# Designing a helical minibinder against a phage tail tube protein

How does a helix grip a surface where exposed backbone, small polar groups and charges lie beside hydrophobic side chains? Covering a polar group takes away its water, so a binder has to offer something in return. That was the problem posed by a patch of strands, loops and helix on the phage tail tube protein from Xanthobacter autotrophicus. All structures and outcomes here came from computation, not experiment.

Target sequence: MAKPTTFRGTSLLIKLGDGATPTEAFDFPCGLTTNGLNRSGETNDVTVPDCDDPDAPAWTEREVSTMSWEASGSGILAAESVEVWDDWFSSGIAKNVQVDVGSVGTGRRYTGRALLTSYNITGERGQKVTVEVTISGDGELVAADLT

Starting binder: SYLAYFDQQMKLAEVYLKNIEQKGISQERVDAFEELLERVAKRFKEAVEEAEEEGDPDLEKLKKQLKKFKKMRKEMMKMIKMMRKMLAAQ

The two are predicted to dock like this:
């Protein structure tokens, strides 16, 4: 019985850039406990002959040439994160975002620019304030190995 | 597909315009809005050219979507021109 290699849910992290130059720092906003990344893209067809079987039909390989992407996060609204979310939402402009999936050596880092398009805060009597964010990509999302 | 991608890009352009309407005109917001429109226009042209070369069965749908985008972009560029005049008058 073969088990697939999987990632733990706690190893999907959204990190926000601080906009600093020349070196930008990326930090995980405190409080987000459930995160997601959704990627959608157009592909260019690339026909690749099968060198091992010249009688086989040519392979069509798709290469993503442009991409729409969206990240989401939810959890508890931490006091130390309120300003970051408020300032970003109020700015109405894109911020650099990293989404890390997995660990160094086996994981991936996705980097792109994005707007904060939804910032929902919900409170219930006797409970901690919760937050939900939707981060809408503006431009390409570039993938690299997590180092 | 190209069709879904360009629908999403046109929605993103509307988000930028809404942000300017709600949060105010600024050089940075207007620059980002115009940059998106230029990038989408360039990519749309490339996508139509690729669809023509490859004989994409969705070519006619893509051309129809491009006409919709051109109309939207024309109106949005008029707004950008006015907003830039307002910024320059400061």
């Amino acid at each position: 019985m073969a088990k697939p290699t999987t990632f733990r849910g706690t190893s999907l992290l959204i990190k926000l850039g601080d906009g600093a130059t020349p070196t930008e720092a990326f930090d995980f906003p405190c409080g987000l406990t459930t995160n997601g990344l959704n990627r959608s893209g157009e592909t260019n067809d690339v026909t690749v002959p099968d060198c091992d079987d010249p009688d086989a039909p040519a392979w069509t390989e798709r290469e993503v040439s442009t991409m729409s992407w969206e990240a989401s996060g939810s959890g508890i609204l931490a006091a130390e994160s309120v300003e970051v979310w408020d300032d970003w939402f109020s700015s109405g402009i894109a911020k650099n975002v990293q989404v890390d999936v997995g660990s160094v050596g086996t994981g991936r880092r996705y980097t792109g620019r994005a707007l904060l398009t939804s910032y929902n805060i919900t409170g219930e009597r006797g409970q901690k304030v919760t937050v939900e964010v939707t981060i809408s990509g503006d431009g390409e999302l570039v993938a690299a190995d997590l180092t | 597909s190209y069709l879904a991608y360009f629908d999403q890009q046109m929605k993103l352009a509307e988000v930028y315009l809404k942000n300017i309407e709600q949060k105010g005109i600024s050089q940075e917001r207007v620059d980002a809005f115009e940059e998106l429109l230029e990038r989408v226009a360039k990519r749309f042209k490339e996508a139509v050219e690729e669809a023509e070369e490859e004989g994409d069965p969705d070519l006619e749908k893509l051309k129809k979507q491009l006409k919709k985008f051109k109309k939207m972009r024309k109106e949005m560029m008029k707004m950008i021109k006015m907003m830039r005049k307002m910024l320059a008058a400061q």

On the binder's first helix, Tyr5 lay against target Thr66 and Met67, Gln8 against Ser68, Leu12 against Asp138, and Tyr16 against Leu115 and Asp138. Binder Asn19, Lys23, Glu28 and Arg29 met the target stretch from Phe89 to Ile93, while Arg39 paired with target Asp138.

## Candidate 1: R29L

R29L left the modelled interaction about as strong as at the start, and was not kept. On the binder's second helix, Arg29 had hydrogen-bonded to the backbone of target Ser90 and Ser91, whereas leucine only grazed Ser91, Gly92 and Ile93. Those bonds seemed dispensable in this setting.

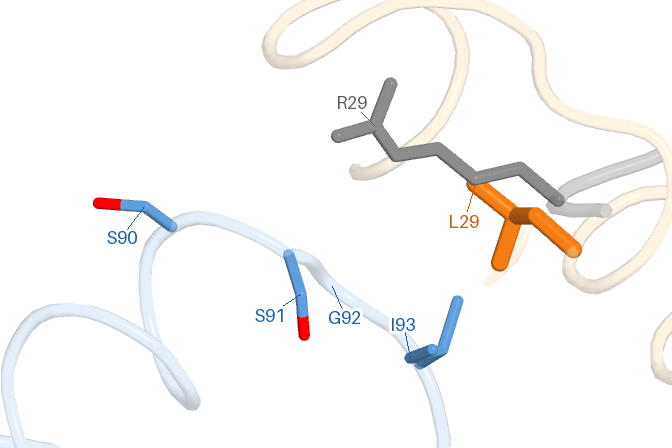
R29L beside target Ser90 to Ile93, with the old side chain gray, the new one orange and target residues blue. In every panel, a dashed line is a polar contact in that particular model; the discussion ignores those that don't recur across predictions.

## Candidate 2: A32D+D58E

A32D+D58E scored below the starting design. Neither binder Ala32, on helix 2, nor Asp58, in a loop, had held a steady target contact, and the candidate could not be placed reliably, so the contacts left the loss unexplained.

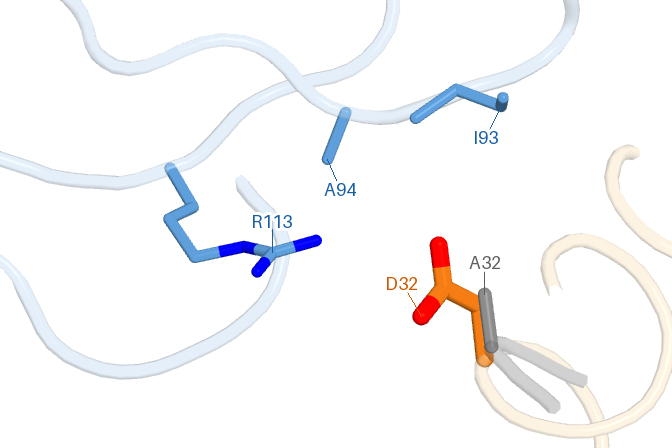
A32D with target Ile93, Ala94 and Arg113.

## Candidate 3: Q8H+Y16R

With Q8H+Y16R, the modelled interface deteriorated sharply, and no dependable binding arrangement emerged. Binder Gln8 had rested on target Ser68, while Tyr16 had covered target Leu115 and hydrogen-bonded to Asp138. Arginine may have been a poor substitute for a ring that both packs and donates a hydrogen bond, although either change could have been responsible.

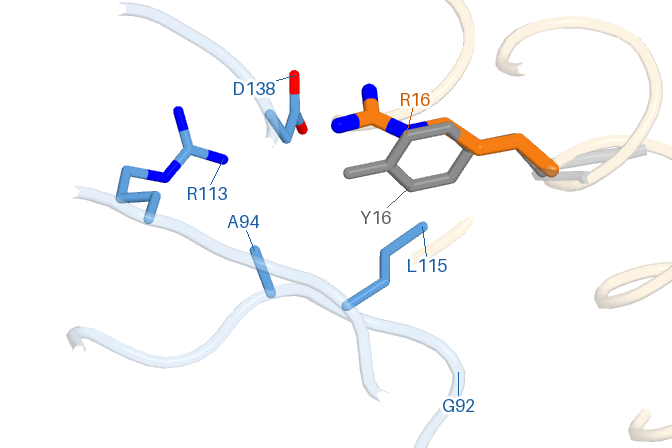
Y16R overlaid on the earlier pose, near target Arg113, Leu115 and Asp138.

## Candidate 4: K23V+R39H

The modelled interaction got weaker with K23V+R39H. Binder Lys23 had bonded to the backbone of target Phe89, and Arg39 had formed a salt bridge with target Asp138. The new placement was uncertain, but both changes removed long, positive side chains, plausibly putting those partners out of reach.

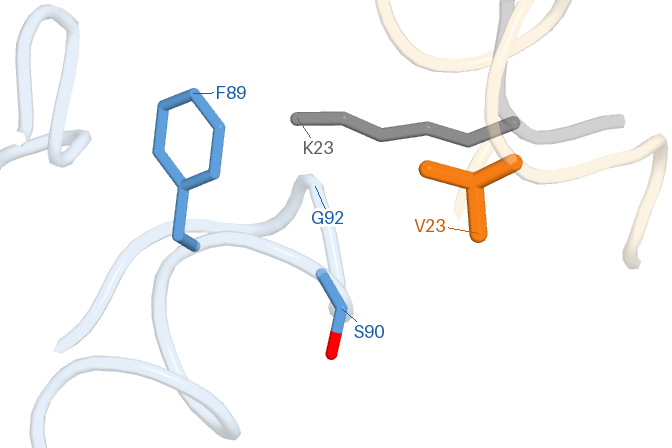
K23V beside target Phe89, Ser90 and Gly92.

## Candidate 5: L12W+R29K+E50H

L12W+R29K+E50H scored far below the running best and had no trustworthy pose. Binder Leu12 had sat against target Asp138, Arg29 had bonded to target backbone, and Glu50 had lacked a steady partner. Crowding by the bulky tryptophan was one possible cause, but it was not tested alone.

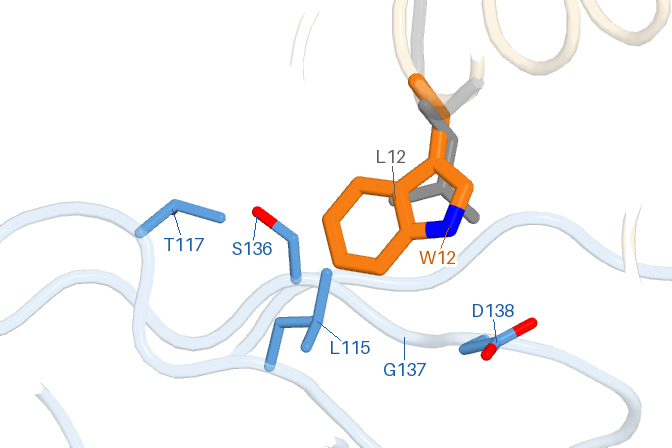
L12W superimposed on the earlier pose, among target Leu115, Thr117 and Asp138.

## Candidate 6: S1N+E35R

S1N+E35R made the modelled interaction much weaker, leaving the binder's position unresolved. Binder Ser1 had only brushed target Glu42, and Glu35 on helix 2 had made no lasting contact. Such sparse contacts did not account for so large a drop.

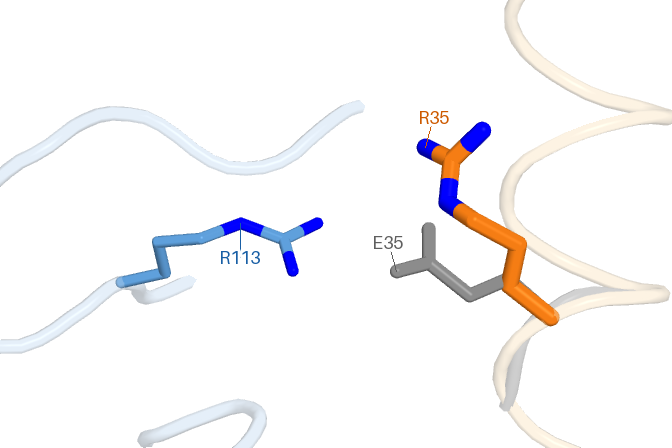
E35R laid onto the earlier pose, near target Arg113.

## Candidate 7: R43K+D56H

The modelled interface improved with R43K+D56H, which became the running best. On binder helix 2, Arg43 had merely skimmed target Ser65 and Thr66. Lys43 hydrogen-bonded to the Ser65 backbone and made a salt bridge with target Glu140, suggesting that its compact charged tip fitted better. Binder loop position 56 had no steady contact before or after, though its contribution could not be separated.

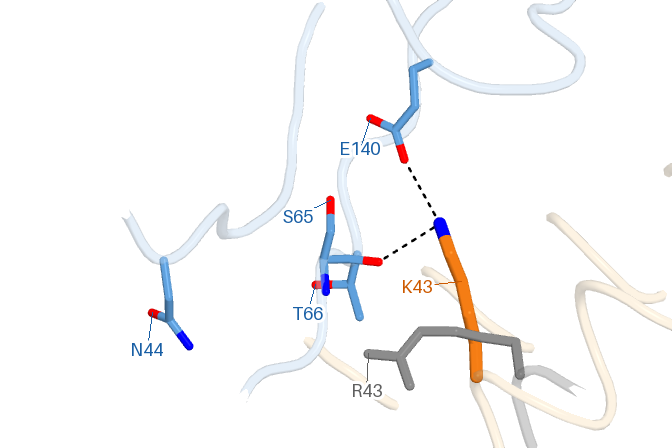
R43K with target Asn44, Ser65, Thr66 and Glu140.

## Candidate 8: Y5N+N19L

Y5N+N19L was expected to reduce affinity, and its docking was uncertain. Binder Tyr5 had covered target Thr66 and Met67, and Asn19 had bonded to the backbone of target Gly92. One change removed a broad ring and the other a hydrogen-bonding amide, so either could have mattered.

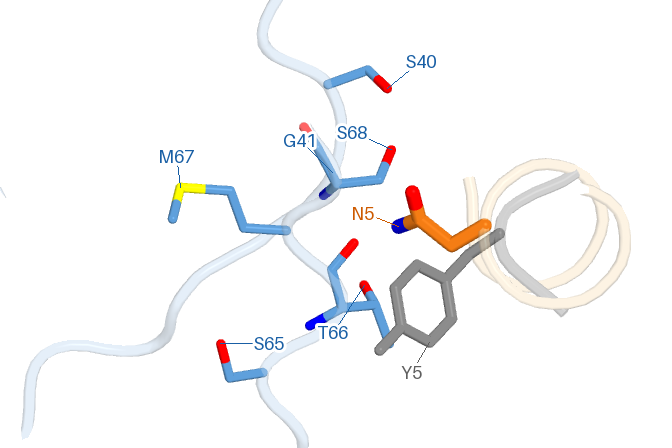
Y5N overlaid on the earlier pose, near target Thr66, Met67 and Ser68.

## Candidate 9: Y5L+K23H+R29N

A large deterioration of the modelled interface followed Y5L+K23H+R29N, with no reliable placement. The original binder residues had packed against target Thr66 and Met67 and bonded to backbone from Phe89 to Ser91. Shortening all three may have loosened both ends of the interface at once.

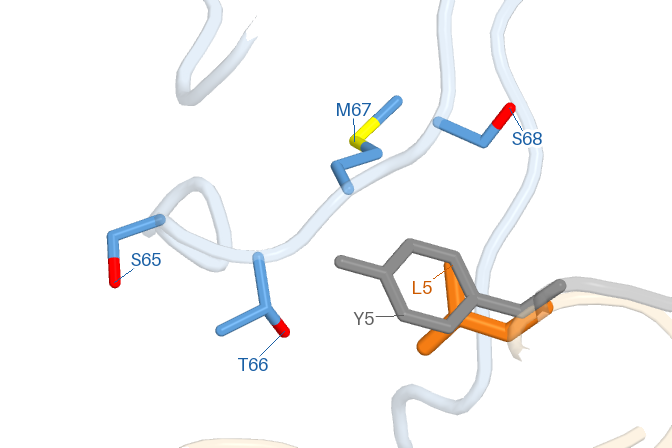
Y5L beside target Ser65 to Ser68.

## Candidate 10: R29S+L36H+E53W

R29S+L36H+E53W scored above the running best and was carried forward. On binder helix 2, Leu36 had hardly reached target Asp138, whereas His36 packed against it and formed a hydrogen bond, plausibly a better match for a carboxylate. Ser29 gave up arginine's backbone bonds and just grazed target Ile93, while position 53 remained without a steady partner.

Elsewhere, binder Tyr5 gained packing on target Gly139, and Gln8 and Gln9 bonded to the backbone of target Trp69 and Gly137, respectively. Binder Lys43 lost its bond to target Ser65. The gain belonged to the combination.

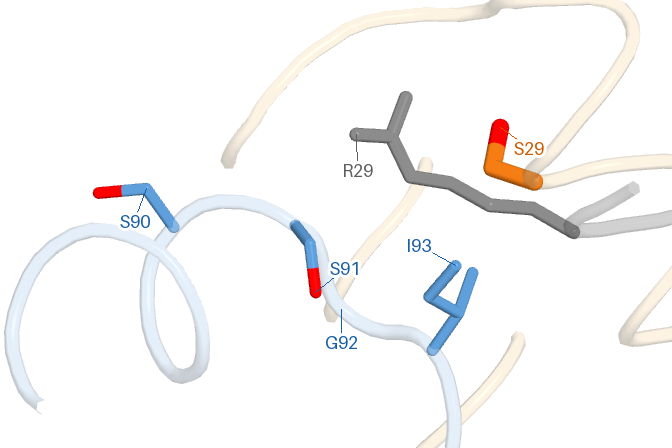
R29S next to target Ser90 to Ile93.

## Candidate 11: S29R

The reversion S29R strengthened the modelled interaction and was kept. In place of serine's faint touch on target Ile93, arginine again bonded to the backbone of Ser90 and Ser91. The previous candidate had therefore advanced despite its serine. Since leucine had earlier matched arginine, side-chain size may have counted alongside hydrogen bonding, or the surrounding changes may have altered what this position needed.

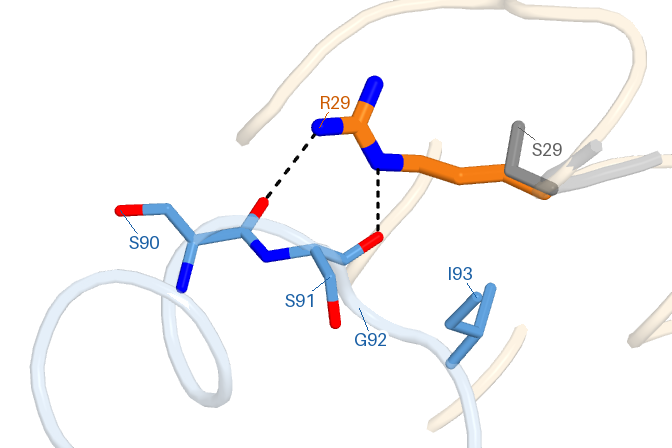
S29R with target Ser90, Ser91, Gly92 and Ile93.

## Candidate 12: E35D+M79K

E35D+M79K was expected to enhance affinity and became the running best. Neither binder position, on helices 2 and 3 respectively, touched the target steadily before or after. The contacts offered no explanation.

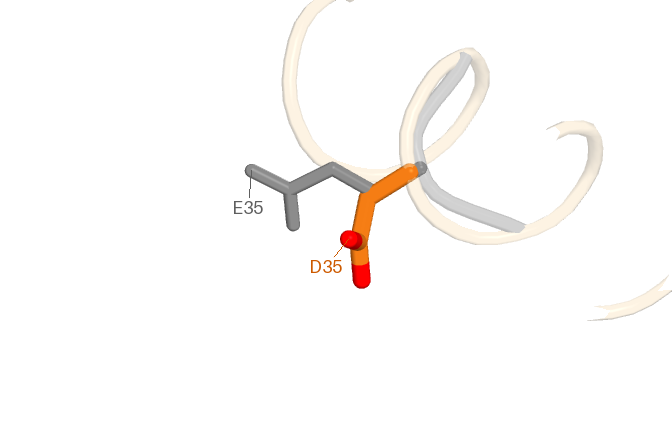
E35D, with no target residue near enough to draw.

## Candidate 13: A47I+M83W+M86Q

A47I+M83W+M86Q scored about level with the running best and was set aside. Ile47 on binder helix 2 gained only a glancing contact with target Thr66, and positions 83 and 86 on helix 3 still had no steady partners.

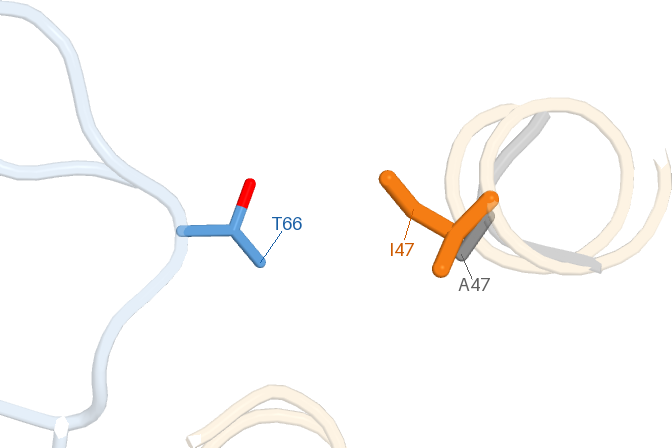
A47I near target Thr66.

## Candidate 14: W53E

After W53E, the modelled interaction was essentially unchanged, so Trp53 stayed. Neither side chain engaged the target steadily, although binder Gln9 picked up packing against target Asp138. The tryptophan had probably contributed little to candidate 10.

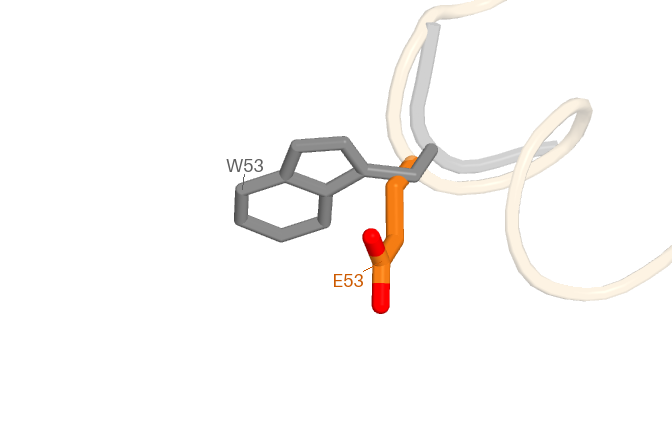
W53E, with no target residue within drawing range.

## Candidate 15: K23S

K23S weakened the modelled interaction. Lys23 on binder helix 1 had lain across target Phe89 and Ser90 and bonded to the Phe89 backbone, but serine scarcely reached Ser90. This isolated change suggested that polarity was not enough without the length to deliver it.

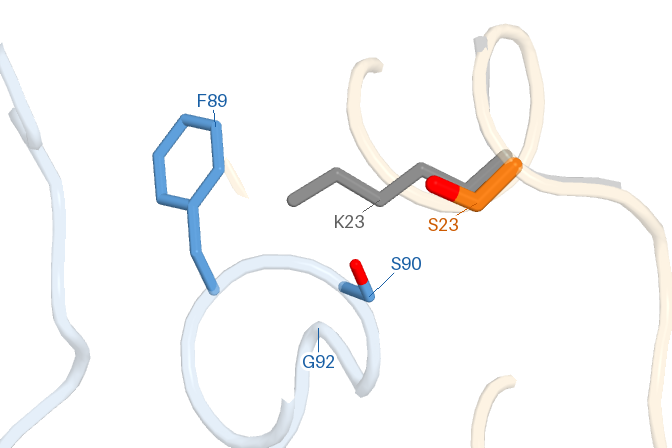
K23S with target Phe89, Ser90 and Gly92.

## Candidate 16: S1L+Y5T

The modelled interface deteriorated with S1L+Y5T, and the binder shifted. Its Tyr5 had covered target Thr66, Met67 and Gly139; Thr5 retained Met67 and bonded to the Val64 backbone. The light contacts of binder position 1 slid from target Ser40, Gly41 and Thr66 toward Thr43, Asn44 and Val64, keeping Glu42. Binder Gln9 and Lys43 also gained contacts with target Met67, but these apparently did not make up for the original fit.

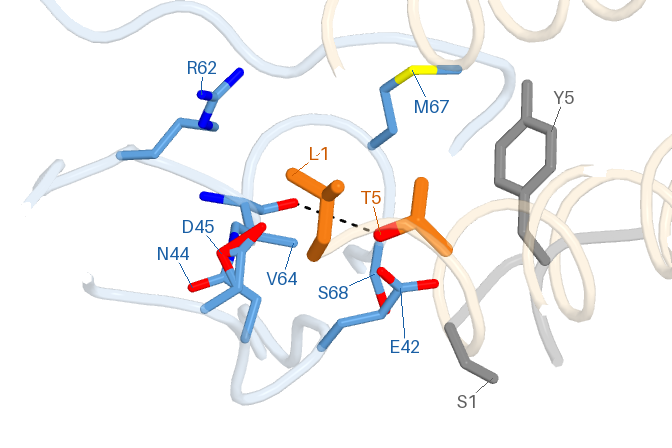
S1L+Y5T among target Glu42, Asn44, Val64 and Met67.

## Candidate 17: Q9R+L12Y+K23D

Q9R+L12Y+K23D scored far below the running best, without a credible pose. Binder Gln9 had bonded to the backbone of target Gly137 and Gly139, and Leu12 had nestled against target Leu115 and Asp138. Larger replacements may have crowded that region, and aspartate could not donate Lys23's hydrogen bond to target Phe89. Their separate effects remained unknown.

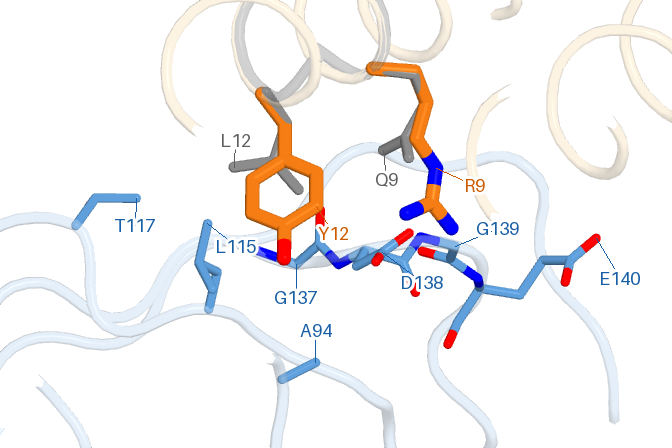
Q9R+L12Y superimposed on the earlier pose, near target Leu115 and Gly137 to Glu140.

## Candidate 18: R39L

The modelled interaction got much weaker with R39L. On binder helix 2, Arg39 had formed a salt bridge with target Asp138 and packed against target Arg113 despite their like charges. Leucine held neither contact, suggesting that the ion pair and packing had outweighed any repulsion. That also fitted the loss in candidate 4, which included histidine here.

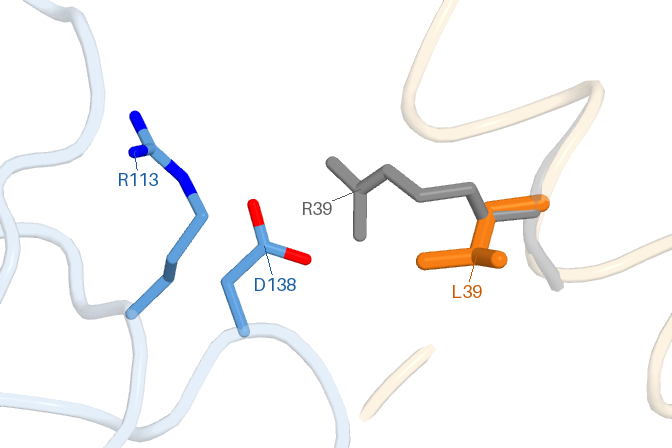
R39L beside target Arg113 and Asp138.

## Candidate 19: M86Q

M86Q made no appreciable difference to predicted affinity and was not adopted. Neither methionine nor glutamine at this position on binder helix 3 had a steady target contact.

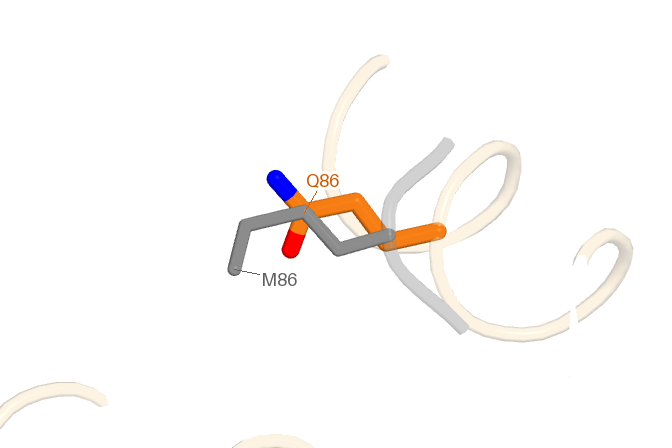
M86Q, with no target residue close enough to show.

## The overall best and what this target wants

Candidate 12 was the overall best, carrying E35D+L36H+R43K+E53W+D56H+M79K. It scored far above the start, and its interface was predicted with confidence.

Final binder: SYLAYFDQQMKLAEVYLKNIEQKGISQERVDAFEDHLERVAKKFKEAVEEAEWEGHPDLEKLKKQLKKFKKMRKEMMKKIKMMRKMLAAQ

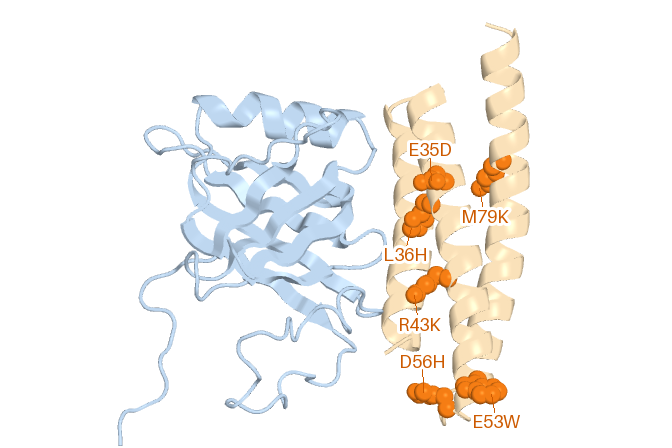
The final complex, with the target pale blue, the binder pale orange and side chains that differ from the start as orange spheres.

The predictions favored surrounding target Asp138 with complementary partners: a long positive side chain at binder position 39, hydrogen-bonding rings at Tyr16 and His36, and moderate hydrophobic bulk at Leu12, which also covered target Leu115. Of these, only Arg39 was tested alone. Grouped changes also supported an aromatic Tyr5 over target Thr66 and Met67, glutamines at 8 and 9 for target backbone, and Lys43 opposite target Glu140.

Near target Phe89 to Ser91, the predictions favored reach: binder Lys23 and Arg29 each outscored serine, although leucine was tolerated at 29 in the starting design. They argued against shortening these side chains to serine or making position 39 hydrophobic and, less directly, against removing the tyrosine rings at 5 and 16 or enlarging Leu12.